# Side-chain replacements in a minibinder against a PIN-family toxin

An asparagine, set in a helix close to a group of aspartates, marks the middle of the binding site on the target, a putative PIN-family toxin component of a toxin-antitoxin system. All structures here are computed, and every gain, loss or lack of effect is likewise an estimate rather than a measurement.

Target sequence: MLRAVLDTNIVVSGTISSSGAPYDVLQAWRQRRFTLVTSPDILLEIQRVFDYPKIRKSYDLEPKTIKAIIARLNKYSVVTAGKVKVSAIDDDPTDNMFLACAKEAEADFIVTGDSHLLDLKSFEGIPIVSPRYFLNTLDERAKNQQEEH

Starting binder sequence: SVLEYFKPVKGAKDPEEAEKGEKRFKKLAKKFGFDPDDPEFFKEMAKELSDSKYFKELIKKGKAGKMTKDEFYDFLDILISALLKVARRADQ

The predicted pose of the binder on its target:
Amino acid sequence: MLRAVLDTNIVVSGTISSSGAPYDVLQAWRQRRFTLVTSPDILLEIQRVFDYPKIRKSYDLEPKTIKAIIARLNKYSVVTAGKVKVSAIDDDPTDNMFLACAKEAEADFIVTGDSHLLDLKSFEGIPIVSPRYFLNTLDERAKNQQEEH
Amino acid sequence: SVLEYFKPVKGAKDPEEAEKGEKRFKKLAKKFGFDPDDPEFFKEMAKELSDSKYFKELIKKGKAGKMTKDEFYDFLDILISALLKVARRADQ
Repeated sequence: MLRAVLDTNIVVSGTISSSGAPYDVLQAWRQRRFTLVTSPDILLEIQRVFDYPKIRKSYDLEPKTIKAIIARLNKYSVVTAGKVKVSAIDDDPTDNMFLACAKEAEADFIVTGDSHLLDLKSFEGIPIVSPRYFLNTLDERAKNQQEEH
Repeated sequence: SVLEYFKPVKGAKDPEEAEKGEKRFKKLAKKFGFDPDDPEFFKEMAKELSDSKYFKELIKKGKAGKMTKDEFYDFLDILISALLKVARRADQ
């Protein structure tokens, strides 16, 4: 099963939306089509973003709802120990957090909508891909497995 | 205007998807309290989007009418990611 790190904005936009590629990635996770890899630092960042006034108030996110989202991510993901640190991106400590998690877990993919991460194309052999690209990869893998005959 | 990013992609191979994506982005921006016509909002979005080779390539493909449906989804997701980062900075 493919192992993927999702950037914070994929999780947040996929949660607050009812359609689009980030939403479809989270649906694929709920359907167990891939293993979500995360870290304590990433979970804290997701919680912080949901707590920002423009996001929390715009989507009427109660503290109970945010806590439940974080609890599900923690329970149904592979959570790294957070022992690996990287400094590949000088101006964005949040982006280094995703690279560190992917390196520690030996993830198959980093999934992001961040154009600067996408410009890197890969980190230490780990592809950095868009959510649409990742969904196409999951679909093609499922199709090939069904065609084993 | 931030909506200027959509001007090149309206000539894309699927104009209905392009219009639908622009409406979704506009609705989301307004929900976060941003005016798409505000030059300060455009400046903050440009900070997140400038110097990206892939984003520039998508704009170039949009202008040439060569943007695929999957590339348009990437374009839209890049704009939404930038918007979320701008929203977080505005709250700080």

The binder has 92 residues. Its long final helix, helix 5, runs from the target's Arg132 past that asparagine, Asn9, to Tyr52 and Lys54. Helix 2 lies against the target's Lys54 to Tyr59 stretch, while the start of helix 4 and the preceding loop meet the target's Asp119. Each round alters the current lead, initially the starting binder, and is compared with it. Replacements are always in the binder.

## Round 1

Helix 5 receives two replacements, tyrosine 73 to glutamate and alanine 90 to glycine, and the modelled interface improves. Tyr73 only rested against the target's Arg132, whereas Glu73 keeps that contact and adds a salt bridge. Gly90 gives up the alanine's contact with the target's Lys54. The new charge pair is the likelier source of the gain, although neither replacement is tried alone. This design becomes the current lead.

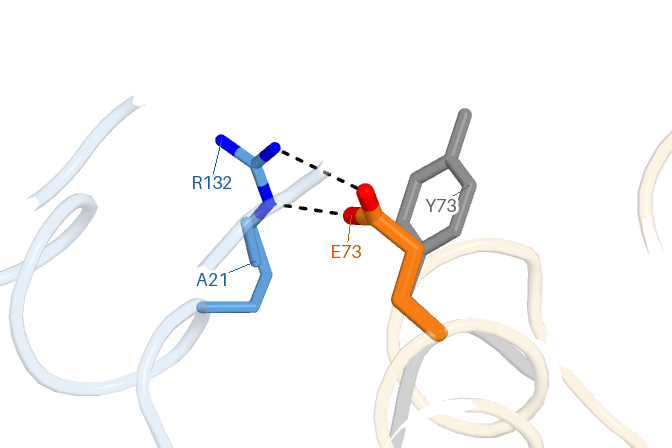
Tyrosine 73 to glutamate near the target's Ala21 and Arg132, with the old side chain gray, the new one orange and target residues blue. Each close-up shows one of several predicted models, with close polar atoms joined by dashes; the text counts only contacts that most of the models share.

## Round 2

Lysine 53 to glutamate, leucine 84 to phenylalanine, alanine 87 to leucine and aspartate 91 to arginine together leave the modelled interface about level. At the start of helix 4, position 53 bonds to the target's Asp119 through its backbone, which works with either charge. In helix 5, Phe84 spreads onto the target's Val12, Ser13 and Val49 but leaves Ile55. Leu87 trades the target's Lys54 for Tyr52, and Arg91 loses the contact with Pro53. Gains and losses may cancel, and the lead is unchanged.

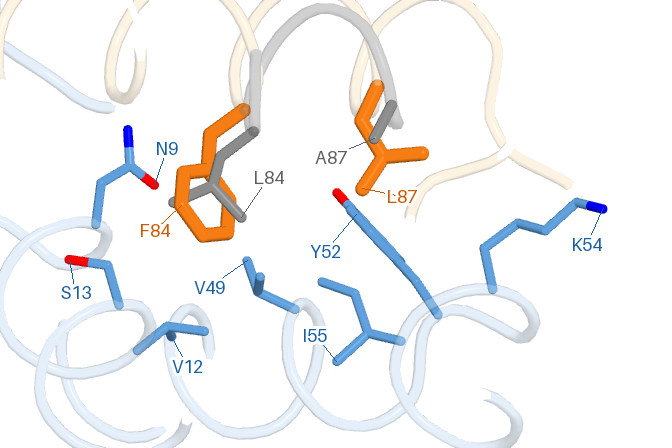
Leucine 84 to phenylalanine and alanine 87 to leucine, with the target's Asn9, Val12, Val49, Tyr52 and Ile55.

## Round 3

The replacements are proline 8 to alanine, glutamate 73 to tyrosine, valine 86 to methionine and glycine 90 to alanine. The modelled interface deteriorates. Positions 8 and 86, in helices 1 and 5, make no lasting target contact before or after, and Ala90 only grazes the target's Lys54. The clearest local loss is the salt bridge from position 73 to the target's Arg132, consistent with round 1. None of these replacements is kept.

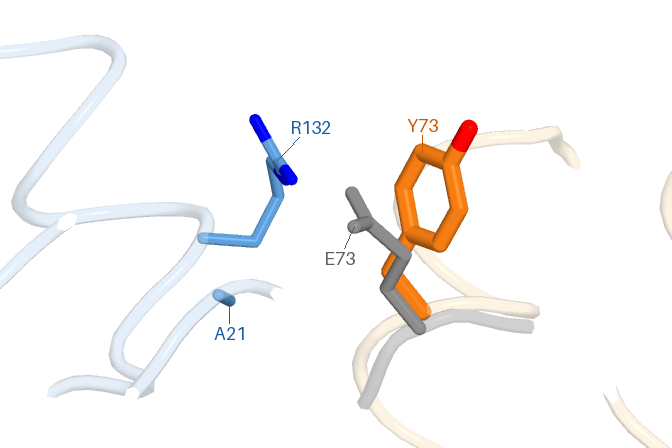
Glutamate 73 to tyrosine beside the target's Ala21 and Arg132.

## Round 4

With lysine 31 to arginine, phenylalanine 32 to methionine, lysine 69 to glutamate and glycine 90 to alanine, the modelled interface improves. In helix 2, Arg31 still lies against the target's Ser58, and its long, positive side chain also forms a salt bridge with Asp60. Met32 gives up the phenylalanine's contacts with the target's Ile16 and Ile55, but settles against Lys54 and hydrogen-bonds to it through the backbone. Ala90 also rests on that lysine, while Glu69 in helix 5 makes no lasting target contact. The credit cannot be divided, and all four replacements pass into the current lead.

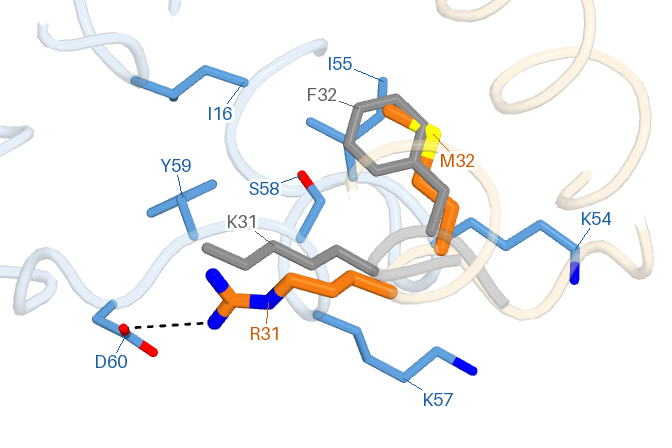
Phenylalanine 32 to methionine and lysine 31 to arginine, with the target's Ile16, Lys54, Ile55, Ser58 and Asp60.

## Round 5

The binder's C-terminal end takes leucine 84 to phenylalanine, alanine 87 to valine, alanine 90 to tryptophan and glutamine 92 to tryptophan. Here the modelled interface deteriorates. Phe84 adds a contact with the target's Ser13, and Val87 shifts from Ile55 to Tyr52. Trp90 loses the target's Lys54, and Trp92 exchanges a hydrogen bond to Tyr52 for contact with Arg48. The binder's Arg31 also loses its salt bridge. Since Phe84 appears in the neutral round 2, the other replacements are more suspect.

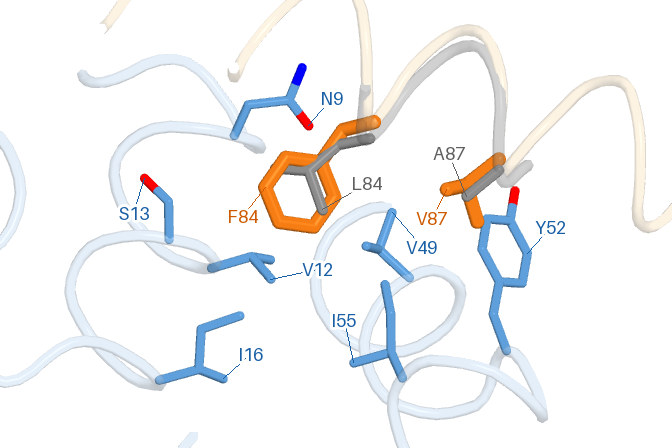
Leucine 84 to phenylalanine and alanine 87 to valine, with the target's Asn9, Val12, Ser13, Tyr52 and Ile55.

## Round 6

Arginine 24 to lysine and leucine 84 to tyrosine make little difference to the modelled interface. In helix 2, position 24 moves its hydrogen bond from the target's Ser17 to the backbone of Ser19. Tyr84 keeps the leucine's contacts and adds the target's Ser13 and Val49, but the binder's Ser81 loses a hydrogen bond to the target's Asn9. This largely nonpolar patch seems to accept a ring without rewarding it, and the lead stays.

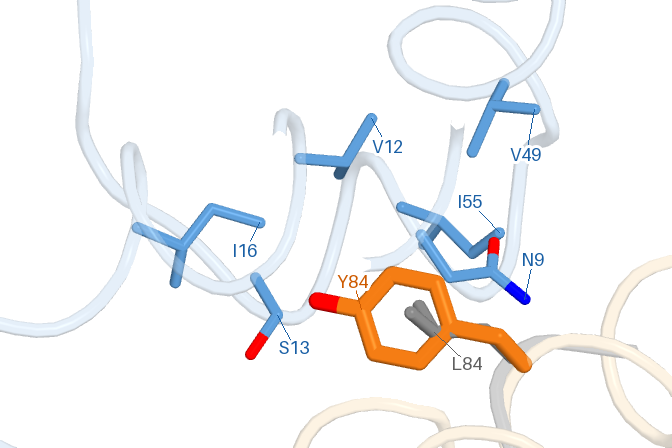
Leucine 84 to tyrosine among the target's Asn9, Val12, Ser13, Val49 and Ile55.

## Round 7

This round combines arginine 31 to lysine, serine 52 to aspartate, glutamate 73 to tyrosine and lysine 85 to arginine. The modelled interface deteriorates sharply. Salt bridges to the target's Asp60, Arg132 and Asp114 vanish from positions 31, 73 and 85 respectively. In the loop, Asp52 loses the serine's hydrogen bond to the target's Asp119, and the backbone bonds from binder residues 53 and 54 go too. Repulsion between the aspartates may contribute, but the losses are too widespread to assign a single cause.

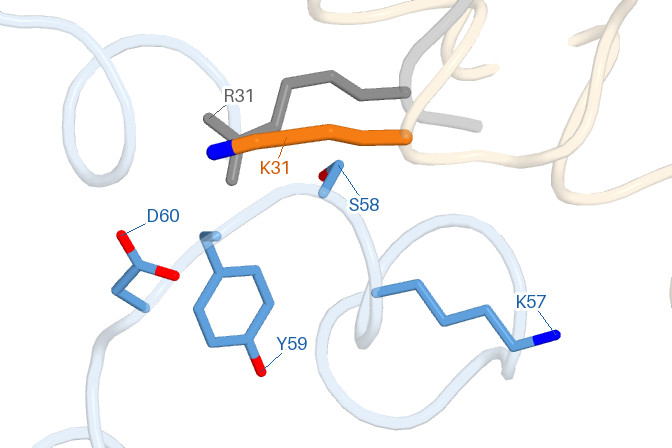
Arginine 31 to lysine beside the target's Ser58, Tyr59 and Asp60.

## Round 8

After methionine 32 to glutamine, tyrosine 54 to phenylalanine, aspartate 70 to asparagine and leucine 84 to threonine, the modelled interface deteriorates severely. Gln32 leaves the target's Lys54 and Ser58 for a hydrogen bond to Ser13. Thr84, shorter and more polar than leucine, loses the target's Val12 and Ile55. Asn70 in helix 5 drops the hydrogen bond to the target's Asn136, while Phe54 in helix 4 keeps the tyrosine's contacts. The loss of nonpolar packing is a plausible cause.

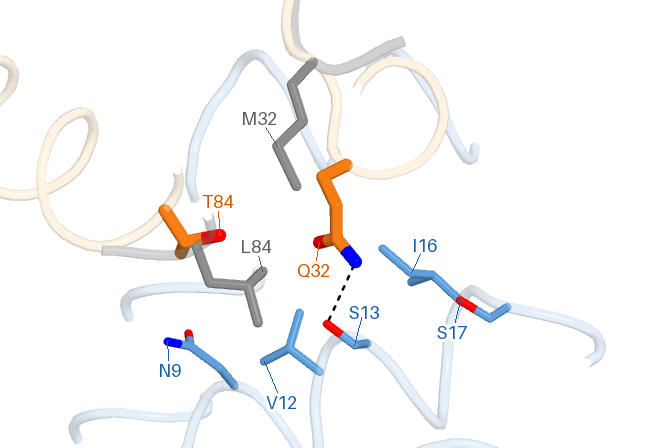
Methionine 32 to glutamine and leucine 84 to threonine near the target's Asn9, Val12 and Ser13, with the old binder laid onto the new pose.

## Round 9

Arginine 31 to glutamine, serine 81 to asparagine, aspartate 91 to methionine and glutamine 92 to tyrosine yield a design whose modelled interface deteriorates. Gln31 hydrogen-bonds to the target's Tyr59 but has no charge to pair with Asp60. Midway along helix 5, Asn81 keeps a side-chain bond to the target's Asn9 but loses the serine's backbone bond. Met91 and Tyr92 give up hydrogen bonds to the target's Lys54 backbone and Tyr52 respectively, which may loosen the binder's tail.

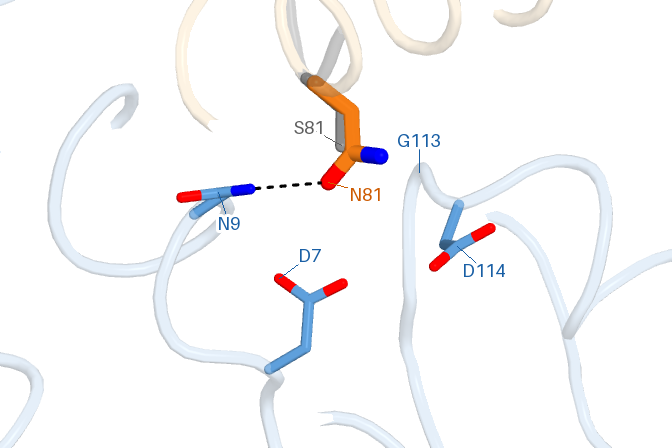
Serine 81 to asparagine among the target's Asp7, Asn9, Gly113 and Asp114.

## Round 10

Next come methionine 32 to glutamate, aspartate 70 to tyrosine, glutamate 73 to aspartate and serine 81 to histidine. The modelled interface deteriorates markedly. Glu32 retains the backbone bond to the target's Lys54 but none of the methionine's packing. Tyr70 swaps the hydrogen bond to the target's Asn136 for contact with Tyr133. His81 loses the backbone bond to the target's Asn9, perhaps because its bulk displaces the helix. Asp73 preserves the salt bridge to the target's Arg132, which is not enough to protect this design.

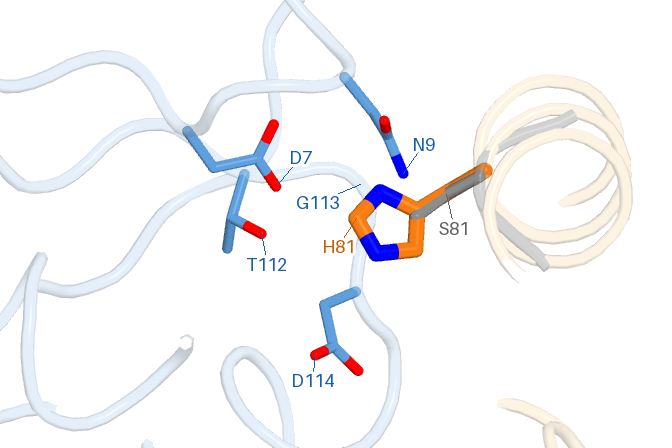
Serine 81 to histidine among the target's Asn9, Thr112, Gly113 and Asp114.

## Round 11

With serine 52 to tyrosine, aspartate 77 to methionine, lysine 85 to arginine and glutamine 92 to leucine, the modelled interface deteriorates drastically. The binder can no longer be placed reliably, so no new contacts can be described. In the lead, these positions meet the target's Asp119, Pro22, Asp114 and Tyr52 respectively. Contacts along much of the site are thus altered at once, and which change matters most is unknown.

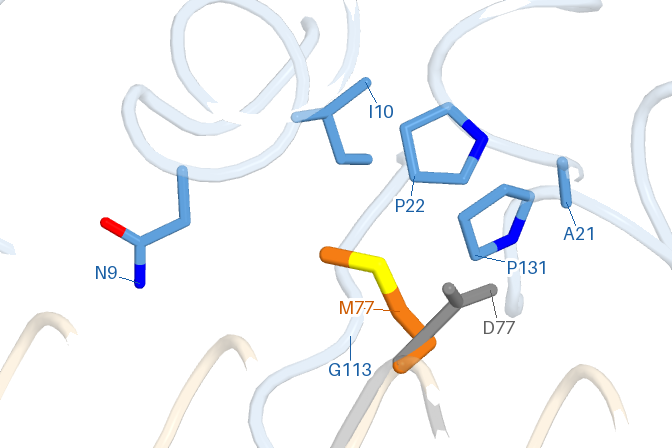
Aspartate 77 to methionine, with the target's Asn9, Ala21, Pro22 and Pro131.

## Round 12

The replacements are arginine 31 to lysine, methionine 32 to leucine, glutamate 69 to lysine and glutamate 73 to tyrosine, and the modelled interface deteriorates steeply. Lys31 gains hydrogen bonds to the target's Ser58 but misses Asp60. Leu32 moves from the target's Lys54 and Ser58 to Ile55, Tyr73 cannot form the salt bridge to Arg132, and position 69 remains out of contact. The binder's Leu84 also slips off the target's Val12 and Ile55, suggesting that the disturbance spreads.

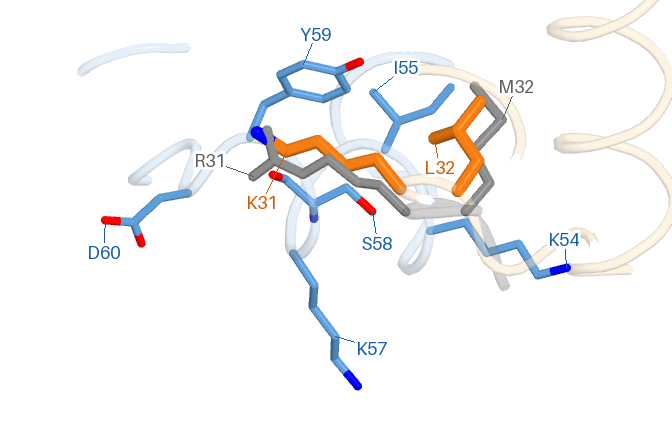
Arginine 31 to lysine and methionine 32 to leucine, with the target's Lys54, Ile55, Ser58 and Asp60.

## Round 13

Serine 52 to glycine and arginine 88 to valine leave the modelled interface essentially unchanged. Gly52 loses the hydrogen bond to the target's Asp119, although the neighbouring backbone bonds persist. In helix 5, Val88 gives up the salt bridge to the target's Glu45 but still rests on Val49 and Tyr52. Both lost interactions appear dispensable while the surrounding contacts largely hold. The lead stays.

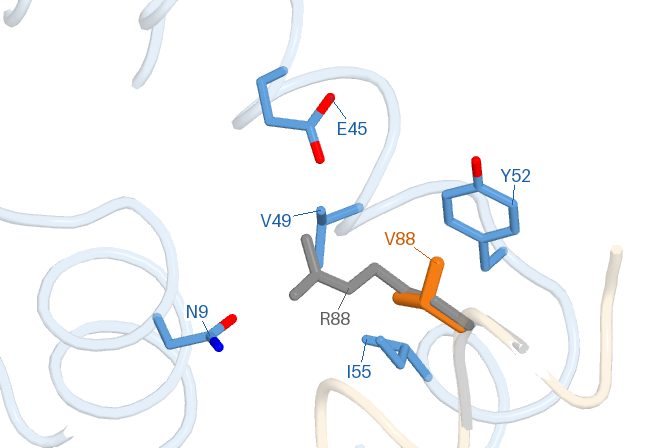
Arginine 88 to valine beside the target's Glu45, Val49 and Tyr52.

## Round 14

Arginine 24 to phenylalanine, arginine 31 to lysine, methionine 32 to leucine and serine 81 to arginine are introduced together. The modelled interface deteriorates substantially. Arg81 forms salt bridges with the target's Asp7, Asp95 and Asp114 but loses the serine's hydrogen bonds to Asn9, and the binder's Leu84 leaves the target's Val12 and Ile55. Phe24 cannot hydrogen-bond to the target's Ser17, Lys31 misses Asp60, and Leu32 trades Ser58 for Ile55. The new charge pairs apparently fail to offset these losses.

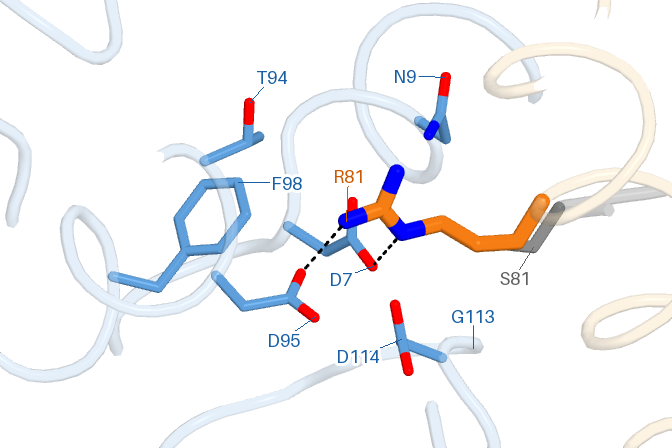
Serine 81 to arginine among the target's Asp7, Asn9, Asp95 and Asp114.

## Round 15

In helix 2, arginine 24 to serine accompanies arginine 31 to tyrosine, and the modelled interface deteriorates. The short Ser24 makes no lasting target contact, so the hydrogen bond to the target's Ser17 is lost. Tyr31 lies against the target's Ser58 without pairing with Asp60. Removing both long polar side chains may leave this helix less well anchored.

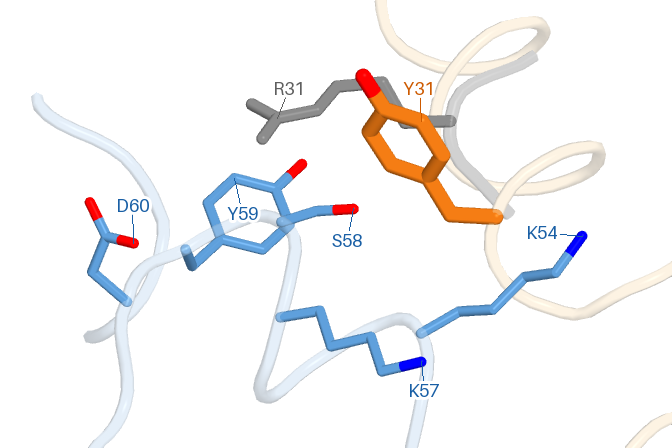
Arginine 31 to tyrosine beside the target's Lys54, Ser58 and Asp60.

## Round 16

Following leucine 28 to isoleucine, phenylalanine 34 to tryptophan, arginine 88 to glutamate and alanine 90 to serine, the modelled interface deteriorates heavily. Glu88 puts a negative charge beside the target's Glu45, despite gaining a hydrogen bond to Tyr52. Ser90 bonds to the target's Lys54, but Trp34, in the loop after helix 2, now only brushes it. Position 28 in helix 2 remains marginal. Since valine is tolerated at position 88, repulsion is a likelier explanation than the missing salt bridge, though contacts also weaken at the binder's Arg31 and Met32.

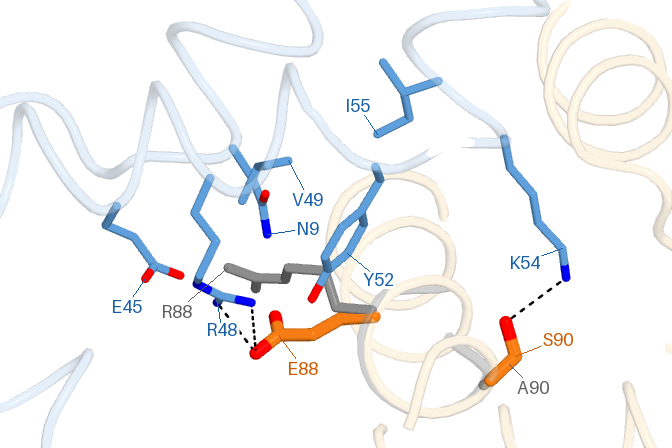
Arginine 88 to glutamate and alanine 90 to serine, with the target's Glu45, Val49, Tyr52 and Lys54.

## Round 17

Arginine 31 to methionine and glutamate 73 to valine have no appreciable effect on the modelled interface. Met31 and Val73 still rest on the target's Ser58 and Arg132 respectively, but both salt bridges are gone. The contacts do not explain why this costs so little. The result qualifies the earlier rounds, because neither charge pair can be essential. The lead is retained.

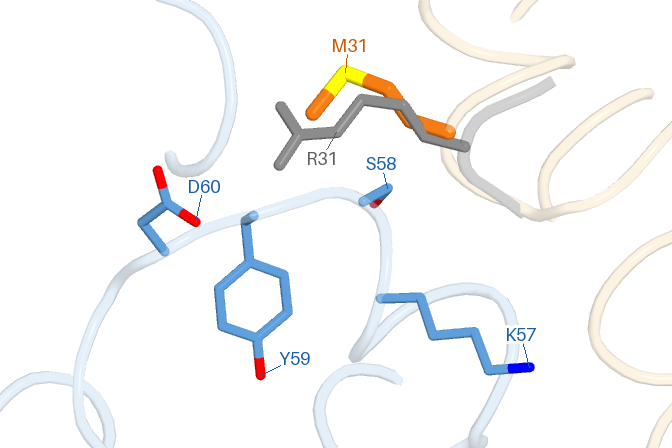
Arginine 31 to methionine beside the target's Ser58, Tyr59 and Asp60.

## Round 18

With aspartate 51 to glutamine and tyrosine 54 to histidine, the modelled interface holds steady. Position 51, in the loop, only skims the target in either form. His54 preserves both the packing on the target's Leu118 and the backbone bond to Asp119, so a smaller ring seems sufficient. The lead is unchanged.

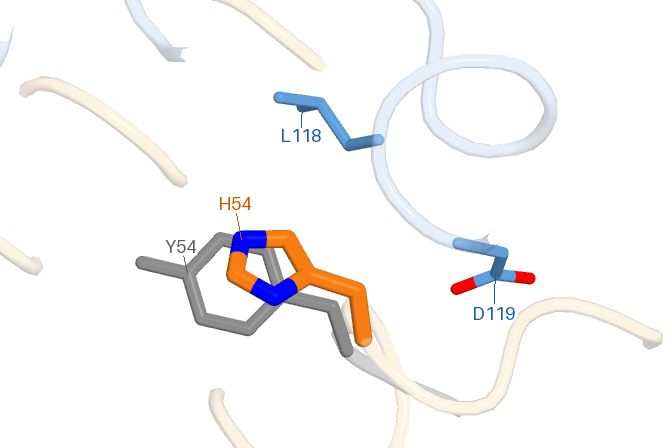
Tyrosine 54 to histidine beside the target's Leu118 and Asp119.

## The resulting design

The best design overall is the lead from round 4. It differs from the start at Arg31, Met32, Glu69 and Glu73, position 90 having returned to alanine. Its modelled interface improves on the starting one and is predicted with confidence.

Final binder sequence: SVLEYFKPVKGAKDPEEAEKGEKRFKKLAKRMGFDPDDPEFFKEMAKELSDSKYFKELIKKGKAGKMTEDEFEDFLDILISALLKVARRADQ

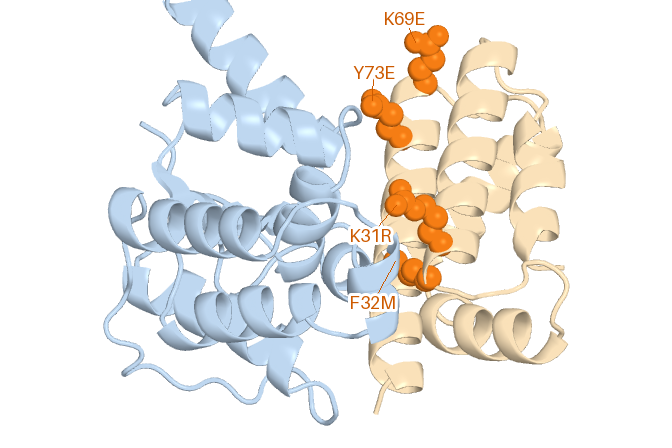
The whole final complex, with the target pale blue, the binder pale orange and side chains that differ from the start as orange spheres.

## What the predictions favor

Because replacements always come in groups, these preferences are inferences. At the centre of the site, the predictions favor a small hydrogen-bonding serine at binder position 81, facing the target's Asn9, since every larger residue tried appears in a poorer design. Position 84 suits leucine or an aromatic ring against the target's Val12 and Ile55. Lysine at 85 pairs with the target's Asp114, whereas arginine there occurs only in much poorer designs.

In helix 2, the predictions favor methionine at 32 against the target's Lys54 and Ser58, and a long hydrogen-bond donor at 24. Arg31 and, in helix 5, Glu73 complement the target's Asp60 and Arg132, although methionine and valine together serve about as well. Near the target's Leu118 and Asp119, the favored arrangement is a small residue at 52, intact backbone bonds from 53 and 54, and a ring at 54.

The predictions argue against acidic residues at 52 and 88, which face target carboxylates, against glutamine, glutamate or leucine at 32, and against threonine at 84. Bulky replacements that remove the hydrogen bonds of the binder's Asp91 and Gln92 are also best avoided.